Interviewer: What is the target?

Designer: An ABC transporter from Eubacteriales, possibly just one domain of it. The site spans several strands and their loops, mixing aromatic, aliphatic and charged side chains.

Interviewer: The target sequence is: MLGKPRFKREDLVTFNFNIEGEIQKIDGVIYIVDAYGTFEQNEEPSYDIEAVYRGEVTLFKHVRESEVSERGM

The starting design, an 89-residue minibinder, is: SKYRLEPSEYKILERDGKEILELLIDAIDKKTGKILVIYNVLIDVDSGEILSVSPYIFDKNGKPKPAQIIISSKEQKEIERVAREFLNQ

Here is the predicted structure of the unmutated complex.
């Protein structure tokens, strides 16, 4: 376990995600917490985050904890 | 759907006192039969909770590598449905 995750399922968050080379700041809801580093890295927890993107409910996968904050809006 | 999902391999792991099913699910192009994405799914065996869904795609040498992709919530839920069905067989 990569330390205690800051967020849990259903938490409201804002996160950064690289879409087509541009960092986007997106509001979403925590869907999956990966506390074990199962994807590409084992440095910190990561999250799958559900958000509406371009009119569709979309899952943003494996967002690093360092890219996630409590929803500031 | 242009793709079908087919479980291919599994094993049972133990982490933090939990029994976990690690399941590979192939996303297969219905027209070509080609595997386009492999999903590595971790499932808590006792609760059915999906712990992670990690996509892999093949590189130029035919080796699966992690892929940072986004997917629709509908596709994610279909992956989860297939995984839970496998667990409950």
């Amino acid at each position: 376990m990569l330390g205690k995750p800051r967020f849990k399922r259903e938490d409201l968050v804002t996160f950064n995600f690289n879409i087509e080379g541009e960092i986007q700041k997106i509001d979403g809801v925590i869907y999956i917490v990966d506390a074990y580093g199962t994807f590409e890295q084992n440095e910190e927890p990561s999250y799958d985050i559900e958000a509406v993107y371009r009119g569709e409910v979309t899952l943003f996968k494996h967002v690093r904890e360092s890219e996630v904050s409590e929803r500031g809006m | 759907s242009k793709y079908r999902l087919e479980p291919s391999e599994y094993k049972i792991l133990e982490r933090d006192g939990k029994e976990i099913l690690e399941l590979l699910i192939d996303a297969i192009d219905k027209k070509t039969g080609k595997i386009l994405v492999i999903y590595n799914v971790l499932i808590d065996v006792d609760s059915g909770e999906i712990l992670s869904v990690s996509p892999y795609i093949f590189d130029k040498n035919g080796k699966p590598k992690p892929a940072q992709i986004i997917i629709s919530s509908k596709e994610q839920k279909e992956i989860e449905r297939v995984a839970r069905e496998f667990l409950n067989q």

What evidence do we have?

Designer: All structures are computer models, and their effects on binding are predicted from the modelled interfaces, not measured. Each trial is compared with the incumbent, the best design so far.

Interviewer: Trial 1 makes the binder substitutions V53Y and Q76H. What happens?

Designer: V53, on strand 4, hydrogen-bonds through its backbone to target K61 and H62 and rests against K61. Q76, on the helix, touches target Y31 and L59 and hydrogen-bonds to K61. The pair ranks far worse, with no reliable placement on the target. Tyrosine may crowd the strand contact, or histidine may replace glutamine poorly.

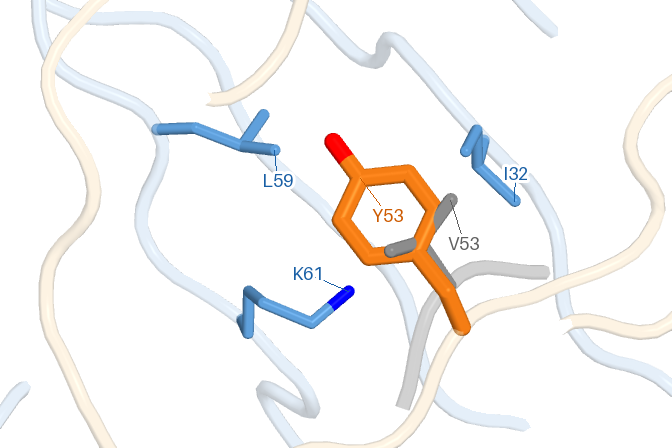
V53Y near target I32, L59 and K61, with the old side chain gray, the new one orange and target residues blue. Here and below, any dashes link polar atoms that lie close in one sampled model; the description keeps to bonds found in a majority of the models.

Interviewer: Trial 2 is R15H.

Designer: R15, on strand 1, only grazes target Y36 and T38. The ranking hardly moves, so the starting design stays. Histidine lies against Y36, but binder D16 loses its hydrogen bond to that tyrosine, perhaps cancelling any gain.

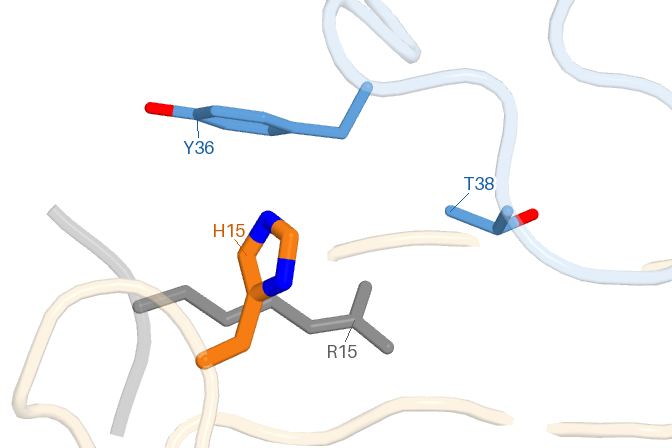
R15H near target Y36 and T38.

Interviewer: What about D16I, V53W and E80W in trial 3?

Designer: Loop residue D16 hydrogen-bonds to target Y36, V53 sits against target K61, and helix residue E80 touches and hydrogen-bonds to target Y31. A much weaker binder is expected, and its position is uncertain. Bulk at 53 is again a suspect, though removing the acidic hydrogen-bonding groups could also matter.

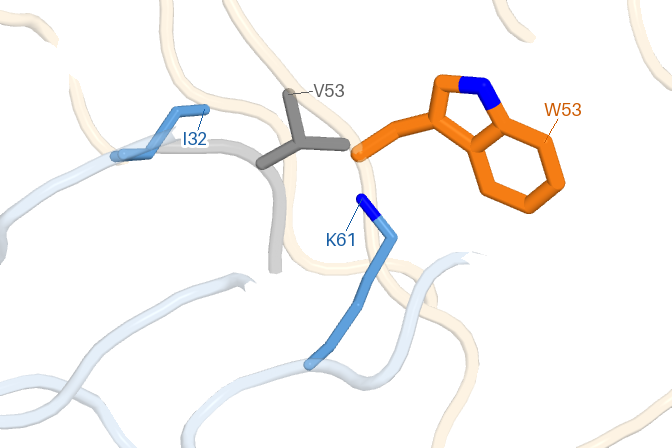
V53W near target I32 and K61.

Interviewer: Trial 4 tries V53S alone.

Designer: Valine has those same contacts with target K61 and H62. Serine ranks far better and gives a new incumbent. It keeps the backbone bond to K61 and adds another hydrogen bond to that lysine. Binder I20 and L51 now meet target Y36, and binder Y39 meets K61, although binder D16, S54 and Q68 lose hydrogen bonds. A small polar side chain probably suits the lysine and lets the sheet settle closer.

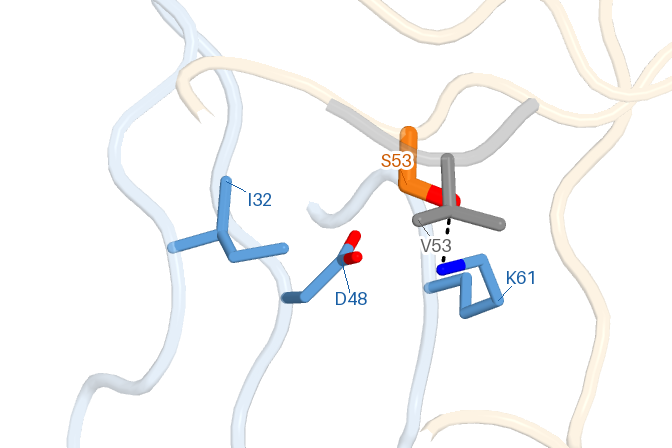
V53S near target I32, D48 and K61.

Interviewer: Trial 5 combines I20M, Y56D and E80M.

Designer: I20, on strand 2, leans on target Y36, and Y56, on strand 4, on target F39. E80 hydrogen-bonds to target Y31. This design ranks much worse and has no dependable bound arrangement. Every substitution alters a contact with an aromatic ring, so the blame can't be assigned.

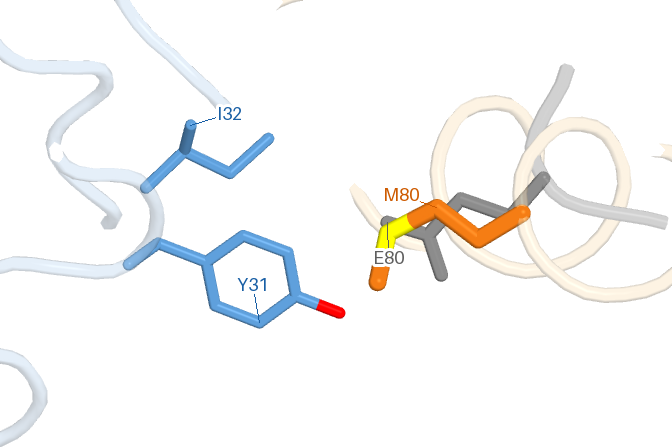
E80M near target Y31 and I32.

Interviewer: And R15Y with A67M, trial 6?

Designer: R15 now rests on target Y36, while A67, in a loop, brushes target K61 and H62. Predicted binding is about level, and neither is kept. Tyrosine takes over the Y36 contact and methionine stays marginal, so the pair seems to add little.

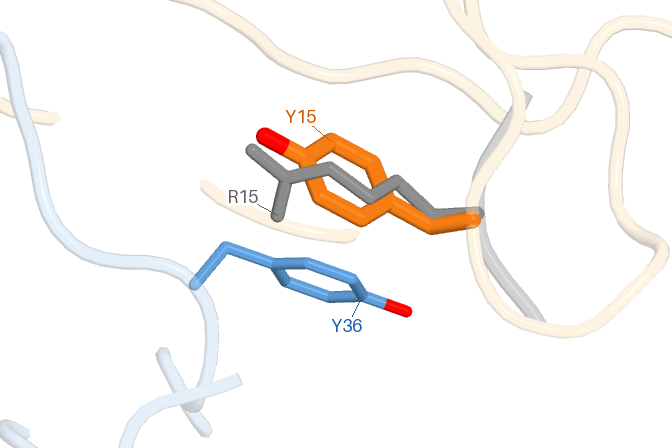
R15Y near target Y36.

Interviewer: Trial 7 brings S52R, S53R and K77M.

Designer: S52 touches and hydrogen-bonds to target D34, S53 bonds to target K61, and K77, on the helix, scarcely reaches target Y31. The result is a far worse ranking, without a trustworthy docked structure. Arginine at 53 would put bulk and positive charge beside a lysine, a plausible cause, though it isn't isolated.

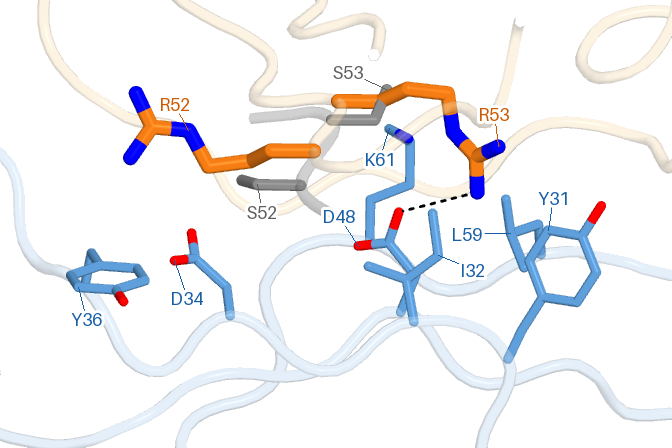
S53R and S52R near target I32, D34, D48 and K61.

Interviewer: How do Q68P and I71L fare in trial 8?

Designer: Loop residue Q68 touches target F17 and H62, hydrogen-bonding to the H62 backbone and to target E67. I71, on strand 6, pairs its backbone with target L59 and touches K61. The variant is expected to be a far weaker binder. Leucine preserves those contacts, but proline holds none steadily, and binder Y39 leaves K61. Proline, rigid and unable to donate a hydrogen bond, is the likelier cause.

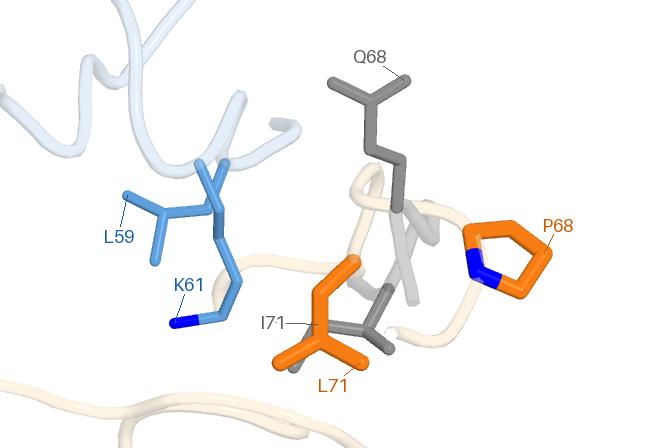
Q68P and I71L with target L59 and K61, the old binder laid onto the new pose.

Interviewer: Trial 9 pairs S54K with Q68S.

Designer: S54 makes only glancing contact with target D34 and T38, while Q68 engages target F17, H62 and E67. This ranks better and becomes the incumbent. Lysine forms a salt bridge with D34 and lies along T38 and H62. Serine retains F17 and the H62 backbone bond, and binder P55 gains contact with H62. The charge pairing is an appealing explanation, but neither substitution appears alone.

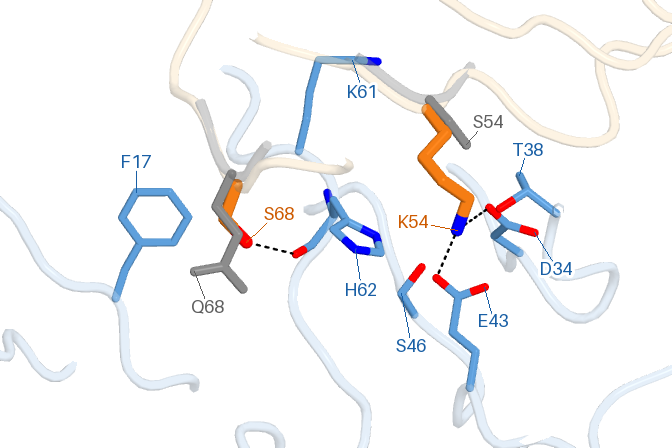
Q68S and S54K near target F17, D34, T38 and H62.

Interviewer: Trial 10 has R15P, L42F and K54Y.

Designer: R15 and strand 3's L42 both touch target Y36, and K54 bridges to target D34. Far weaker binding is predicted. Neither proline nor phenylalanine stays in touch with the target. Tyrosine contacts target D34, T38 and H62, hydrogen-bonding to H62, but cannot form the salt bridge. Losing that and the Y36 contacts probably hurts, and proline may distort strand 1.

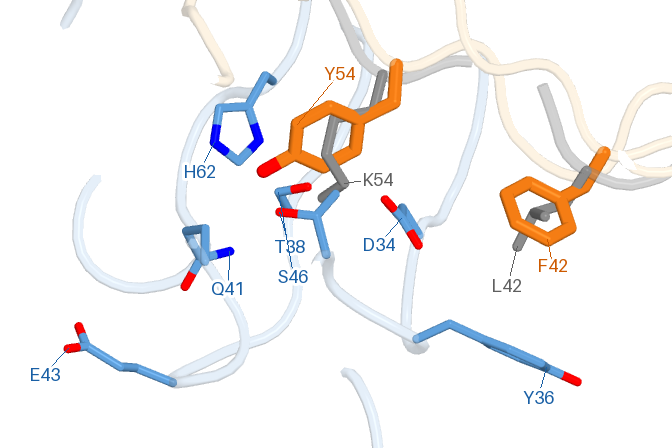
K54Y and L42F near target D34, Y36, T38 and H62.

Interviewer: What does S73L do in trial 11?

Designer: S73, on the helix, hydrogen-bonds to target E50 and both touches and pairs backbones with target V57. It ranks about the same and isn't kept. Leucine retains V57 and reaches target Y31, to which binder K77 now hydrogen-bonds. Those gains may simply offset the lost E50 bond.

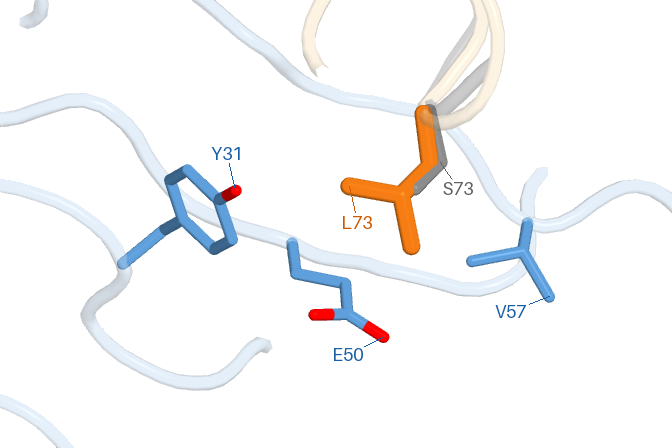
S73L near target Y31, E50 and V57.

Interviewer: Trial 12 is I12F, R15E and I43V.

Designer: I12 and I43, on strands 1 and 3, have no lasting target contact, while R15 lies against target Y36. A stronger binder is expected, and all three substitutions carry forward. Glutamate keeps Y36 and hydrogen-bonds to the backbone of target M1, which binder D16 now touches. Binder K54 fits closer to target D34 and bonds to the Y36 backbone, while binder S52 loses some D34 contact. Glutamate may suit the target's amino terminus, but F12 and V43, though still away from the target, could help indirectly.

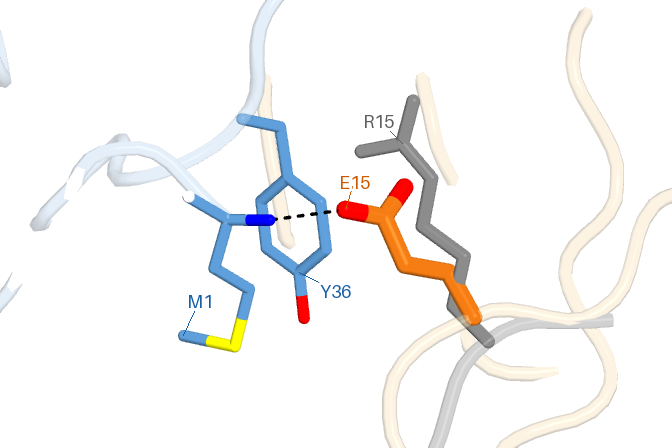
R15E near target M1 and Y36.

Interviewer: Trial 13 makes I20N, Y39R and K65R.

Designer: I20 touches target Y36, Y39 on strand 3 touches target K61, and K65 on strand 5 forms a salt bridge with target E40. The design ranks far below the incumbent. R65 keeps the bridge, but N20 lets go and R39 hardly reaches K61. Binder E15 and D16 lose their contacts too, while binder E49 gains a bridge to target R9. Giving up nonpolar contact at 20 and 39 likely costs more than that bridge supplies.

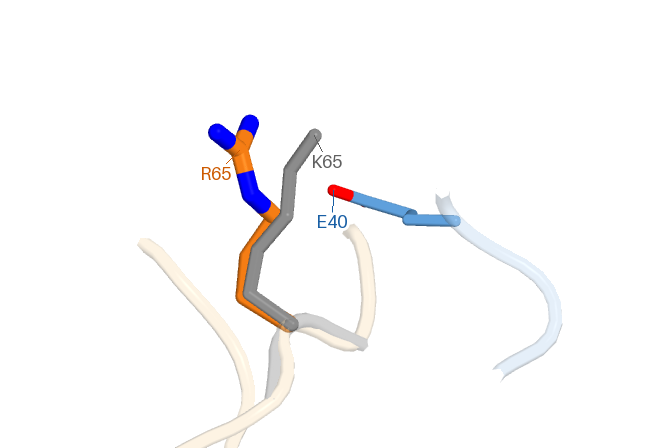
K65R near target E40.

Interviewer: And trial 14, P55K?

Designer: P55, on strand 4, nestles against target K61 and H62. With lysine, predicted binding is far weaker and no convincing complex emerges. This lone substitution suggests that proline's compact shape or backbone restraint matters, or that K61 repels another positive charge.

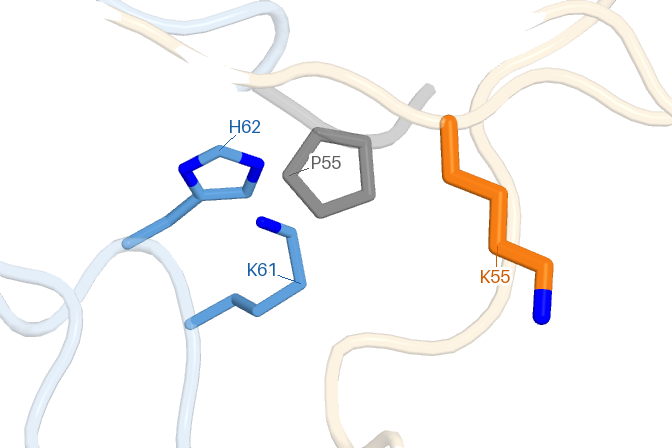
P55K near target K61 and H62.

Interviewer: Trial 15 is K77R.

Designer: K77 only skims target Y31. The ranking is essentially unchanged, so the incumbent stands. Arginine makes no steady contact, consistent with a peripheral position.

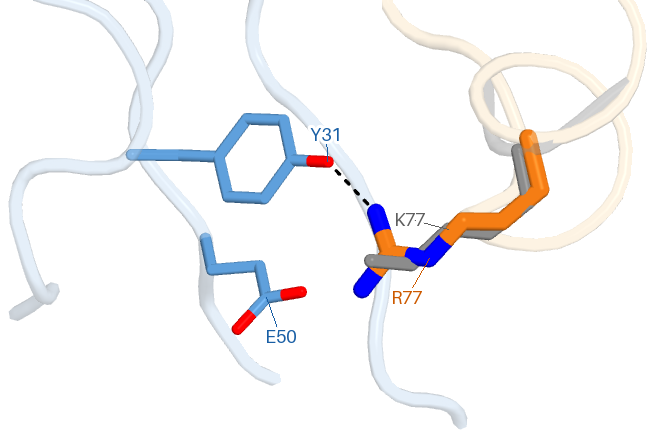
K77R near target Y31 and E50.

Interviewer: Trial 16 combines E15N, P66L and Q76K.

Designer: E15 engages target M1 and Y36, P66 on strand 5 touches target E40 and Q41, and Q76 lies on target Y31 and L59 while bonding to K61. It ranks about level and isn't adopted. Asparagine loosens its hold and leucine shifts to target H62. Lysine keeps Y31 and L59, trading the K61 bond for a salt bridge with target E50. Binder D16 and K54 lose some contact, so gains and losses may balance.

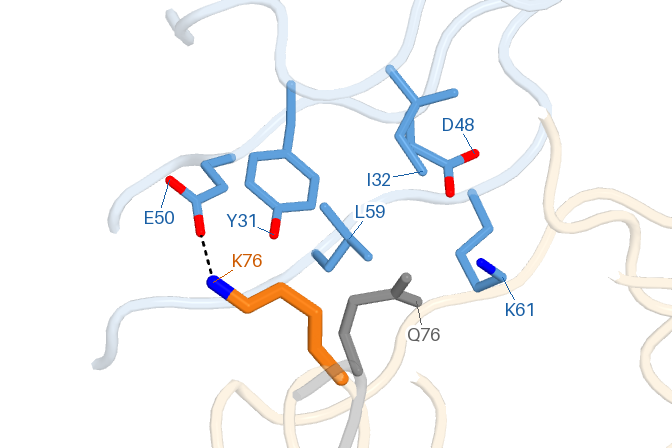
Q76K near target Y31, E50, L59 and K61.

Interviewer: Which design is best overall?

Designer: Trial 12's, carrying I12F, R15E, I43V, V53S, S54K and Q68S. It ranks far better than the start, with a confidently predicted interface. Its sequence is: SKYRLEPSEYKFLEEDGKEILELLIDAIDKKTGKILVIYNVLVDVDSGEILSSKPYIFDKNGKPKPASIIISSKEQKEIERVAREFLNQ

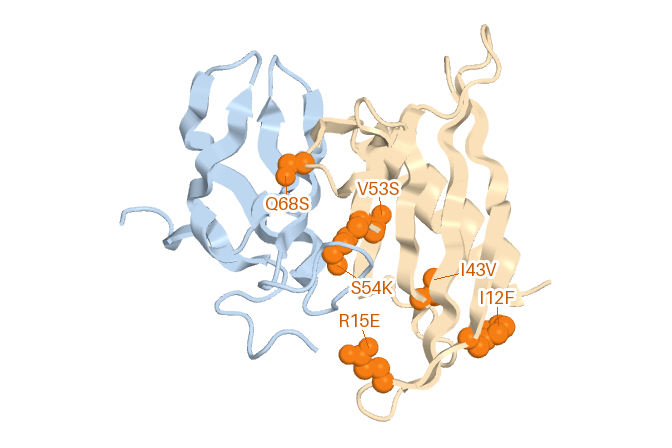
The final complex, target pale blue and binder pale orange, with side chains that differ from the start as orange spheres.

Interviewer: What does this target want from a binder?

Designer: The predictions favor a binder gathered around target K61, with small polar S53, compact P55 and aromatic Y39 beside it. Binder I69, I71 and S73 pair backbones with target K61, L59 and V57, while hydrophobic I70 covers target F17, I19 and F60. Binder Q76 and E80 meet target Y31.

They also favor lysine at 54 facing target D34, and aliphatic side chains at binder 20, 42 and 51 around target Y36. Glutamate at 15 and serine at 68 fit, though their individual benefit is unresolved. Binder positions 73 and 77 look tolerant.

Avoid lysine at 55. Bulk at 53, proline at 15 or 68, and polar replacements at 20 and 39 also look unfavorable, although those appear only alongside other substitutions.